Student: The target is a DUF3846 domain-containing protein from Priestia aryabhattai.

Target sequence: MLKVIIVEPNEMPYVREIGDGLYCMRKIVGGYIECVNLGIGLTLVCNEEGKLNGLPPNRIVGGDVIAGTFFLTKREANTGDFVDLSELEIEMLMNDFCEFVIGR

Starting nanobody, numbered sequentially along the chain: QVQLQESGGGSVQAGGSLTLSCAASGYTPNLAIMGWFRQAPGKENEGVAAIRVADGSTTYADSVKGRFTISRDNAKDTVYLRMNSLKPEDTAIYYCASLNLNPDTGTISFYWGQGTQVTVSS

Folding the sequences together gives this model.
Amino acid sequence: MLKVIIVEPNEMPYVREIGDGLYCMRKIVGGYIECVNLGIGLTLVCNEEGKLNGLPPNRIVGGDVIAGTFFLTKREANTGDFVDLSELEIEMLMNDFCEFVIGR
Amino acid sequence: QVQLQESGGGSVQAGGSLTLSCAASGYTPNLAIMGWFRQAPGKENEGVAAIRVADGSTTYADSVKGRFTISRDNAKDTVYLRMNSLKPEDTAIYYCASLNLNPDTGTISFYWGQGTQVTVSS
Repeated sequence: MLKVIIVEPNEMPYVREIGDGLYCMRKIVGGYIECVNLGIGLTLVCNEEGKLNGLPPNRIVGGDVIAGTFFLTKREANTGDFVDLSELEIEMLMNDFCEFVIGR
Repeated sequence: QVQLQESGGGSVQAGGSLTLSCAASGYTPNLAIMGWFRQAPGKENEGVAAIRVADGSTTYADSVKGRFTISRDNAKDTVYLRMNSLKPEDTAIYYCASLNLNPDTGTISFYWGQGTQVTVSS
């Protein structure tokens, strides 16, 4: 199980434990995954073709619109394995993803 | 683009102190959170401390509570990590990071520095 932050379009983010296999991740984002490195292991996982497939716009991250549901996670630097977010990382990330401005 | 520059790293003996600083420059409106992460050899990176710009509230990893203090200059765009009672397990590369939120567009941006080495000898 993997502790992540789920961000759905027009919704407040929430913490969830998910299965840590690709199949579970694909179910969450609705297709093949794309990993966007946010720095220092923090990772955004979204639908690789979300905009092409017409998924609703969700948030703007790094000047790019992320389409559809995505989740925030952490990857271990040496192995690339997905690992749990710490309480500090959750607090840091949750507060700023609570503000939603797309879809007004 | 925001640039983050860490400074203050170095070598100290166990029990010693260091203060790291991180200056943000370039286009820096809408800084929301600034914080510190570290990566020790052979370990995953971990969040160390963070400060929210809006209200100055702080959060610390359990491993550093009571020993480390994050603070922000009242002029903003610079944060400090005062590290006291340093232990060999605090040896790591320390990275400054910031999260910016533009309230007009909803754009969320992450920035991080190149890192500064802290080495604590027993």

All structures and changes in binding here are predictions, not measurements. What does the swap P103Y in the binder's CDR3 do?

Tutor: The modelled interface improves greatly. Proline has no steady contact, whereas tyrosine hydrogen-bonds to target E99 and lies against target F100. A ring with a polar tip seems well suited to these acidic and aromatic neighbours. This mutant becomes the working design.

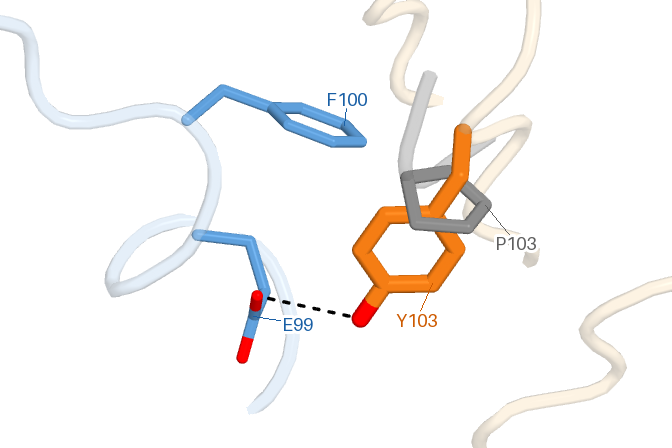
P103Y beside target E99 and F100, with the old side chain gray, the new one orange and target residues blue. Each close-up shows one of several predicted models, with close polar atoms joined by dashes; only those that persist from model to model count as bonds in the text.

Student: What about S109Y, also in CDR3?

Tutor: It is predicted to be strongly deleterious. Serine only grazes target G62, and tyrosine presses against it. Crowding of the target backbone is possible, but the contacts alone don't explain the loss.

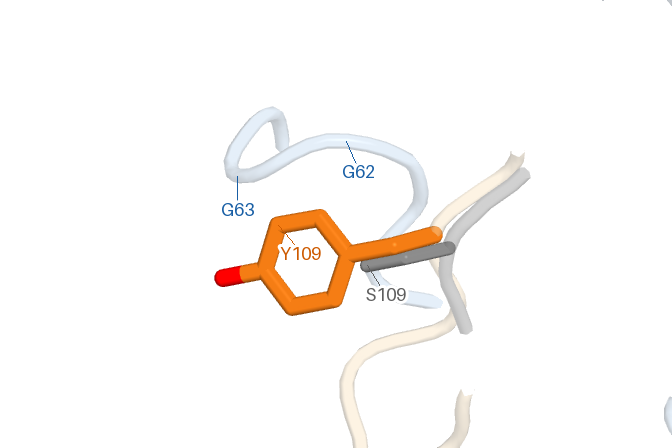
S109Y with target G62 and G63.

Student: And L101I/N102Q/F110S, in the same loop?

Tutor: The modelled interaction gets much weaker. Binder L101 touches target D96, E99 and F100, while isoleucine keeps only D96. Glutamine loses N102's faint contact with F100. Binder F110 covers target L38, L93 and F97, while serine scarcely reaches L38. Lost hydrophobic packing is a likely cause, though no single swap can be blamed.

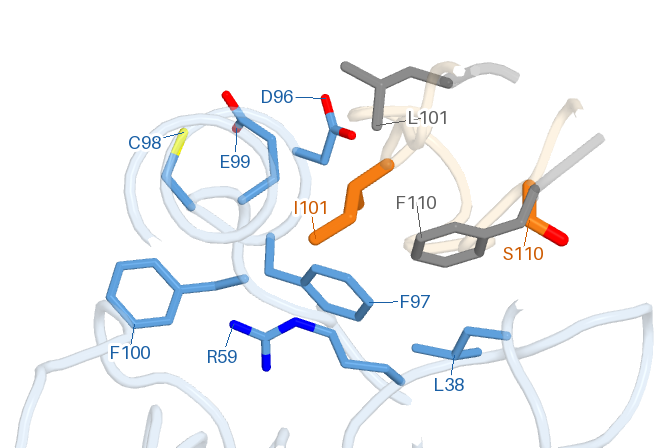
L101I and F110S with target residues including L38, D96, F97, E99 and F100.

Student: How does I33G/N100T, in CDR1 and CDR3, fare?

Tutor: It is predicted to destabilize the complex. Glycine has no side chain to replace I33's packing against target M92 and N95, and binder position 100 loses its backbone hydrogen bond to target D96. Either could matter.

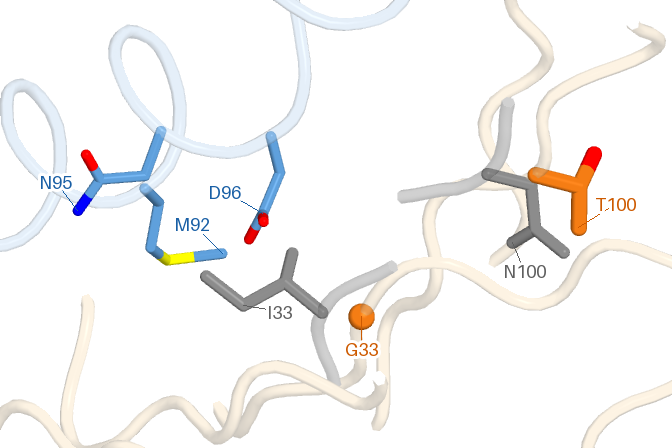
I33G and N100T with target M92, N95 and D96.

Student: What happens with A50L/F110L, in CDR2 and CDR3?

Tutor: The modelled interface deteriorates. Leucine at 50 reaches target L88 as well as M92, but binder T59 loses L88. Leucine at 110 merely brushes target L38, L42, M92 and L93, suggesting that this position needs size and shape as well as hydrophobicity.

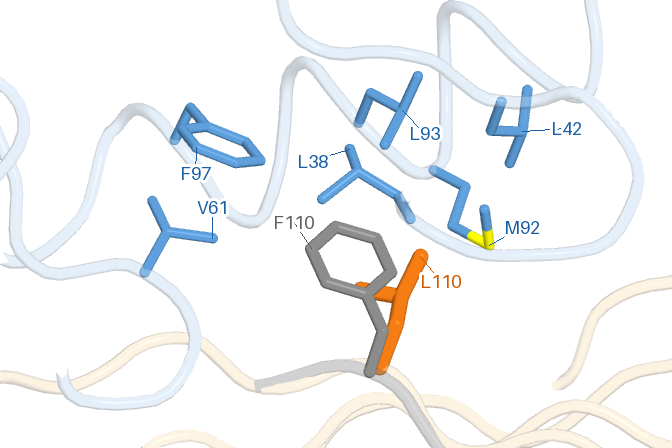
F110L with target L38, L42, V61, M92, L93 and F97.

Student: And N102V alone, in CDR3?

Tutor: The modelled interaction becomes far weaker. Only a glancing contact with target F100 goes directly, but binder L101 also loses target E99, and binder F110 loses target F97. The asparagine may help shape the loop for its neighbours.

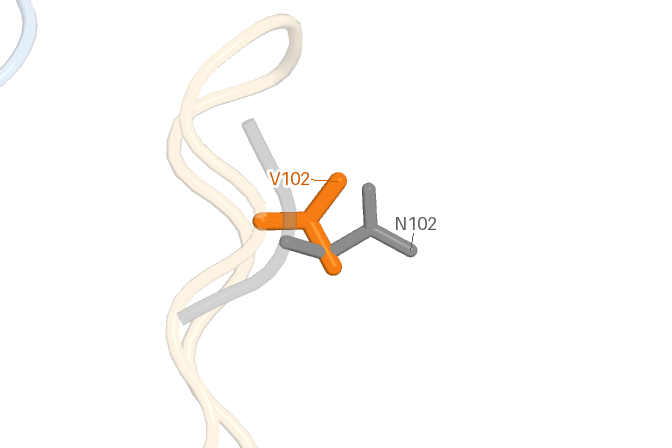
N102V, with no target residue near enough to be drawn.

Student: What does the CDR3 pair L101R/Y103F do?

Tutor: It is predicted to destabilize the complex severely. Arginine forms a salt bridge with target E99 but gives up target D96 and F100. Phenylalanine, lacking the hydroxyl, loses the hydrogen bond to E99, and its packing with F100 goes too. The charge pair apparently cannot repay these losses.

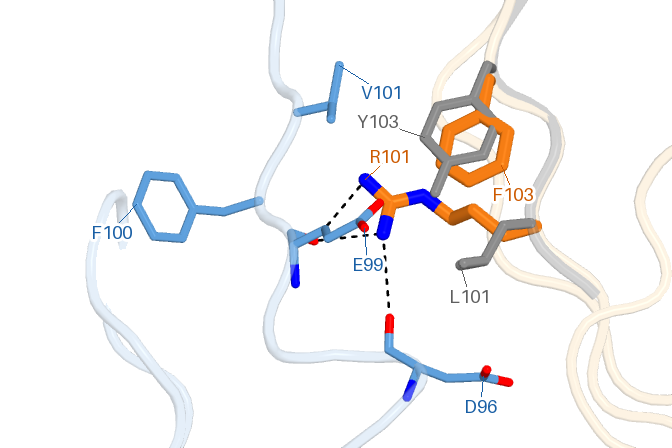
L101R and Y103F with target D96, E99, F100 and V101.

Student: How about F110N by itself?

Tutor: The predicted effect is strongly deleterious. The mutant cannot be placed reliably on the target, so its contacts are unknown. A small amide is presumably a poor substitute for a ring against target L38, L93 and F97.

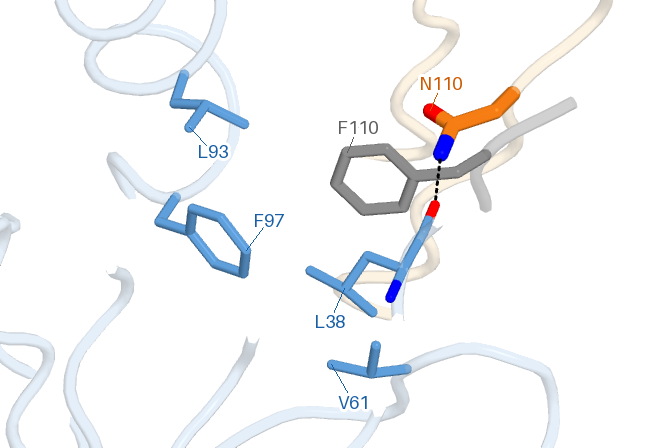
F110N with target L38, V61, L93 and F97.

Student: What comes of L99F/G106R, both in CDR3?

Tutor: The modelled interaction gets stronger. Leucine touches target M92 and D96, while phenylalanine settles against the hydrophobic L42, M92 and L93. Glycine only skims target I60 and F100, whereas arginine rests on F100 and hydrogen-bonds to its backbone. Either swap may contribute, and both join P103Y in the working design.

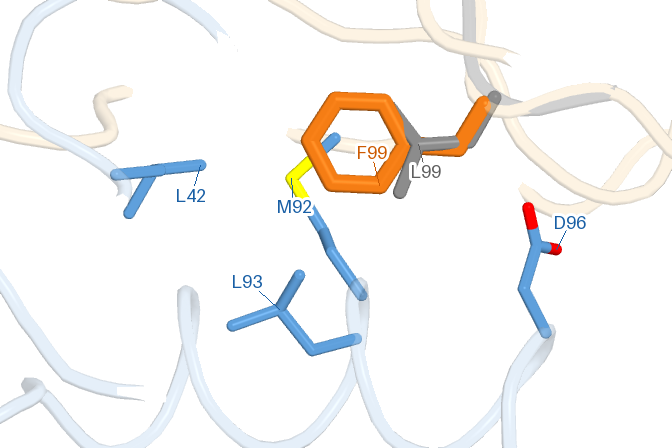
L99F with target L42, M92, L93 and D96.

Student: And T105A/T107G, on either side of that arginine?

Tutor: The modelled interface deteriorates sharply. Alanine loses T105's light touch on target I60. Binder T107 sits against target I60 and G62, but glycine hardly reaches I60. Trimming both side chains removes packing and may loosen the loop.

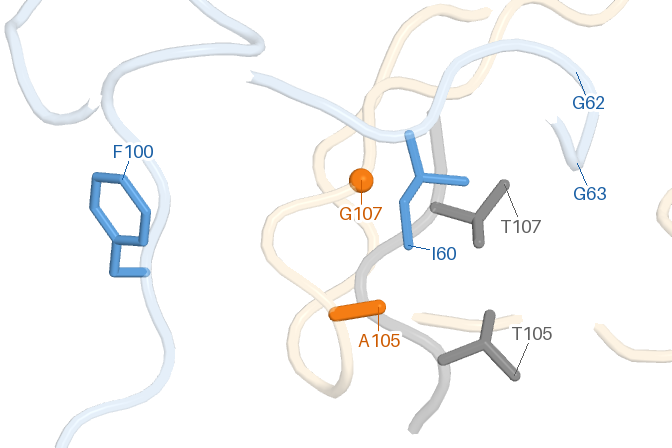
T105A and T107G with target I60, G62, G63 and F100.

Student: What does Y103A do?

Tutor: It makes the modelled interaction much weaker. In the current working design, the tyrosine's steady contact is with target F100, and alanine has none. Together with the proline result, this suggests that the large aromatic side chain matters.

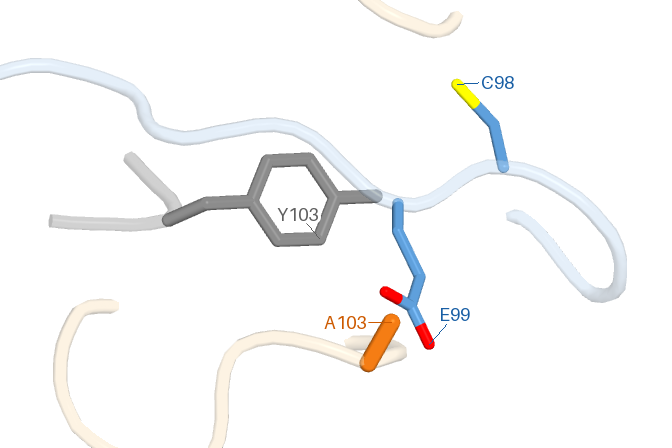
Y103A near target C98 and E99, with the old binder laid onto the new pose.

Student: What about N102F/T107N/F110R, all in CDR3?

Tutor: This mutant is predicted to be highly deleterious. No dependable binding arrangement emerges, so new contacts can't be assigned. Putting a charge where F110 meets hydrophobic target residues is a plausible cause, but the three swaps aren't separated.

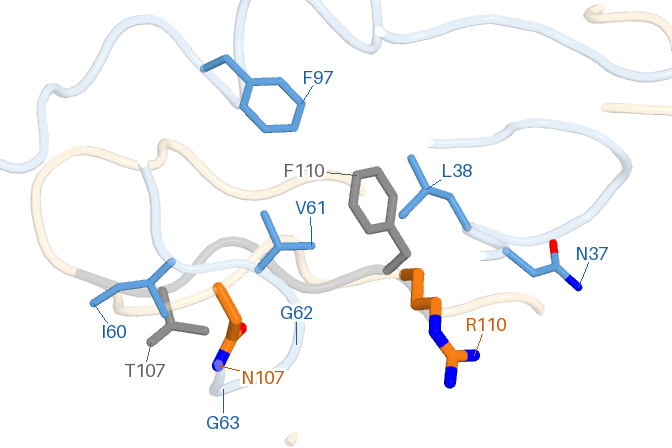
F110R and T107N with target residues including L38, I60, G62 and F97.

Student: And A50G/F99Y, in CDR2 and CDR3?

Tutor: The pair is predicted to destabilize the complex greatly. Glycine loses alanine's contact with target M92. Tyrosine keeps target M92 and L93 but trades L42 for D96, perhaps because its hydroxyl is ill suited to the more hydrophobic spot.

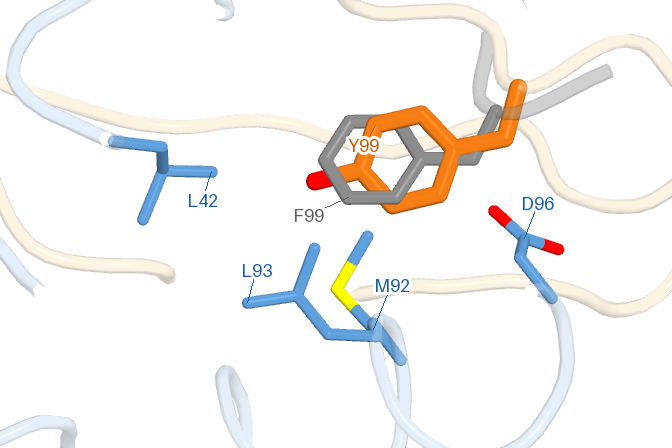
F99Y with target L42, M92, L93 and D96.

Student: How does I33M in CDR1 fare?

Tutor: It is predicted to be neutral, and the working design keeps isoleucine. Both side chains lie against target M92 and N95. Binder N45 loses hydrogen bonds to the backbone of target R75 and A77, as it does in several deleterious mutants, so that loss alone probably costs little.

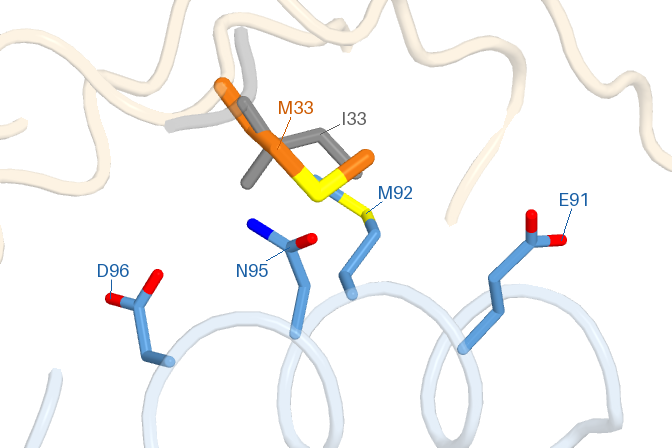
I33M with target E91, M92, N95 and D96.

Student: What about T59K/R106V/F110T, spanning CDR2 and CDR3?

Tutor: The modelled interface deteriorates badly, and the binder shifts. Lysine replaces T59's hydrogen bond to target E91 with a salt bridge and reaches target F97. Valine bonds backbone to backbone with target I60 but loses the arginine's hold on F100. Threonine at 110 retains only target L38. The new contacts seem not to compensate.

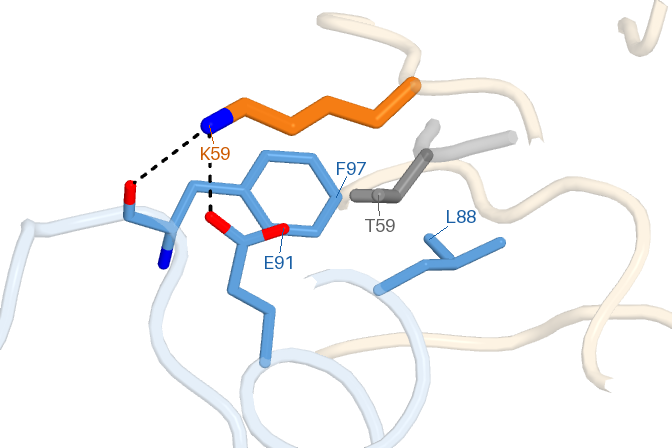
T59K with target L88, E91 and F97.

Student: And T107L/F110W, in CDR3?

Tutor: The modelled interaction gets far weaker, again with a displaced binder. Leucine loses target G62 and only grazes I60. Tryptophan touches target L38 and V61 but leaves L93 and F97. The larger ring may not fit, though leucine could share the blame.

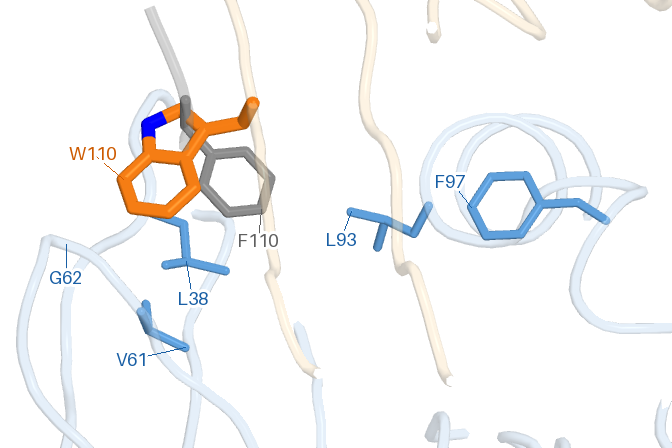
F110W with target L38, V61, G62, L93 and F97.

Student: What does A32T/I33Y/T107N, in CDR1 and CDR3, do?

Tutor: It is predicted to be beneficial. Threonine at 32 turns a faint contact with target D96 into packing and a hydrogen bond. Tyrosine keeps target M92 and N95 and adds a hydrogen bond to E91. Asparagine stays against target I60 and hydrogen-bonds to the backbone of G62 and G63. These polar matches plausibly help, though none is isolated. All three swaps enter the working design.

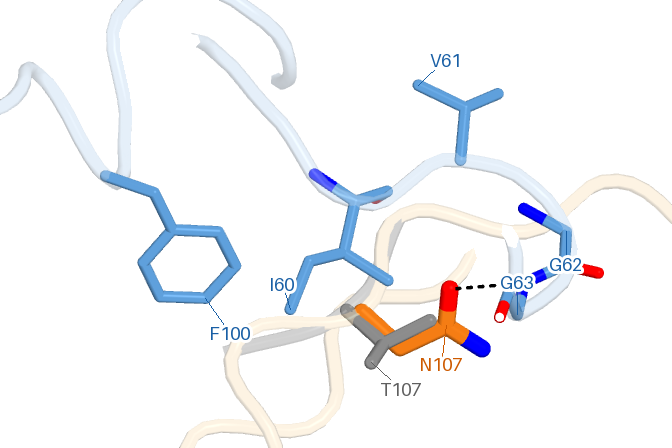
T107N with target I60, V61, G62, G63 and F100.

Student: How about T59S/F99S/L101I, in CDR2 and CDR3?

Tutor: The modelled interface deteriorates. Serine at 59 keeps target L88 and the hydrogen bond to E91, and isoleucine keeps all of L101's partners. Serine at 99 hydrogen-bonds to target D96 but abandons M92 and L93, making the lost ring the likeliest cause.

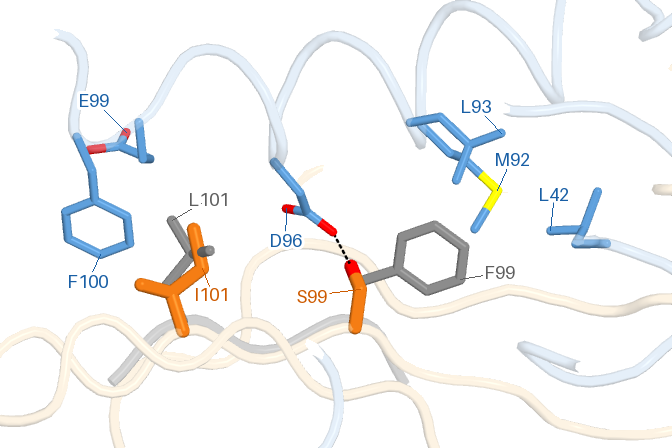
F99S and L101I with target L42, M92, L93, D96, E99 and F100.

Student: And F110Q?

Tutor: It is predicted to destabilize the complex severely. As with asparagine, the binder finds no trustworthy placement. An amide, even on a longer arm, seems unable to replace the ring against target L38, L93 and F97.

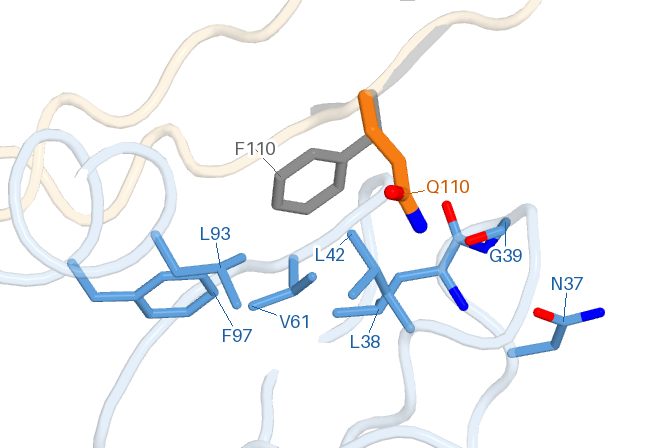
F110Q laid onto the earlier design's pose, with target residues including L38, L93 and F97.

Student: Which design comes out best overall?

Tutor: The one carrying A32T/I33Y/L99F/P103Y/G106R/T107N. Its modelled interface improves greatly over the start and is predicted with confidence.

Final sequence: QVQLQESGGGSVQAGGSLTLSCAASGYTPNLTYMGWFRQAPGKENEGVAAIRVADGSTTYADSVKGRFTISRDNAKDTVYLRMNSLKPEDTAIYYCASFNLNYDTRNISFYWGQGTQVTVSS

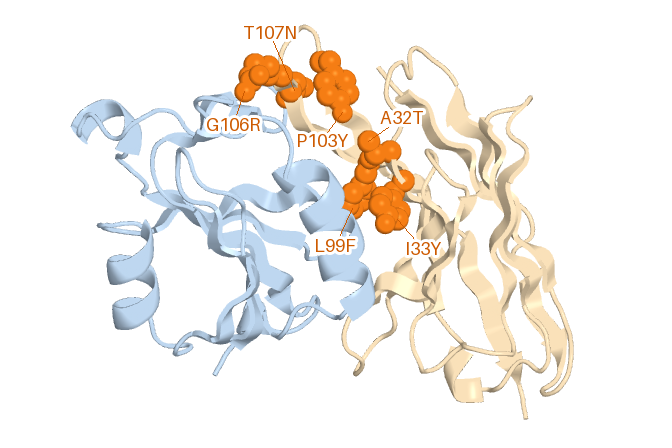
The whole final complex, with the target pale blue, the binder pale orange and side chains that differ from the start as orange spheres.

Student: So what does this target want from a binder?

Tutor: The predictions favor three aromatic side chains in the binder's CDR3: F110 against target L38, L93 and F97, F99 against target M92 and L93, and Y103 against target F100. Single swaps support positions 103 and 110, while the case for 99 rests on combinations. Binder L101 and I108, with framework F37 and W112, extend the packing, though the last three are never varied.

Around that core, the predictions favor side chains that both pack and hydrogen-bond: binder T32 with target D96, Y33 and T59 with target E91, R106 with target F100, and N107 with the target's I60 to G63 stretch.

They argue against replacing F110, especially with a polar residue, against shrinking Y103, and against trading packing for a salt bridge. They also favor keeping binder N102 and S109, where valine and tyrosine, respectively, are costly even though the original residues hardly touch the target.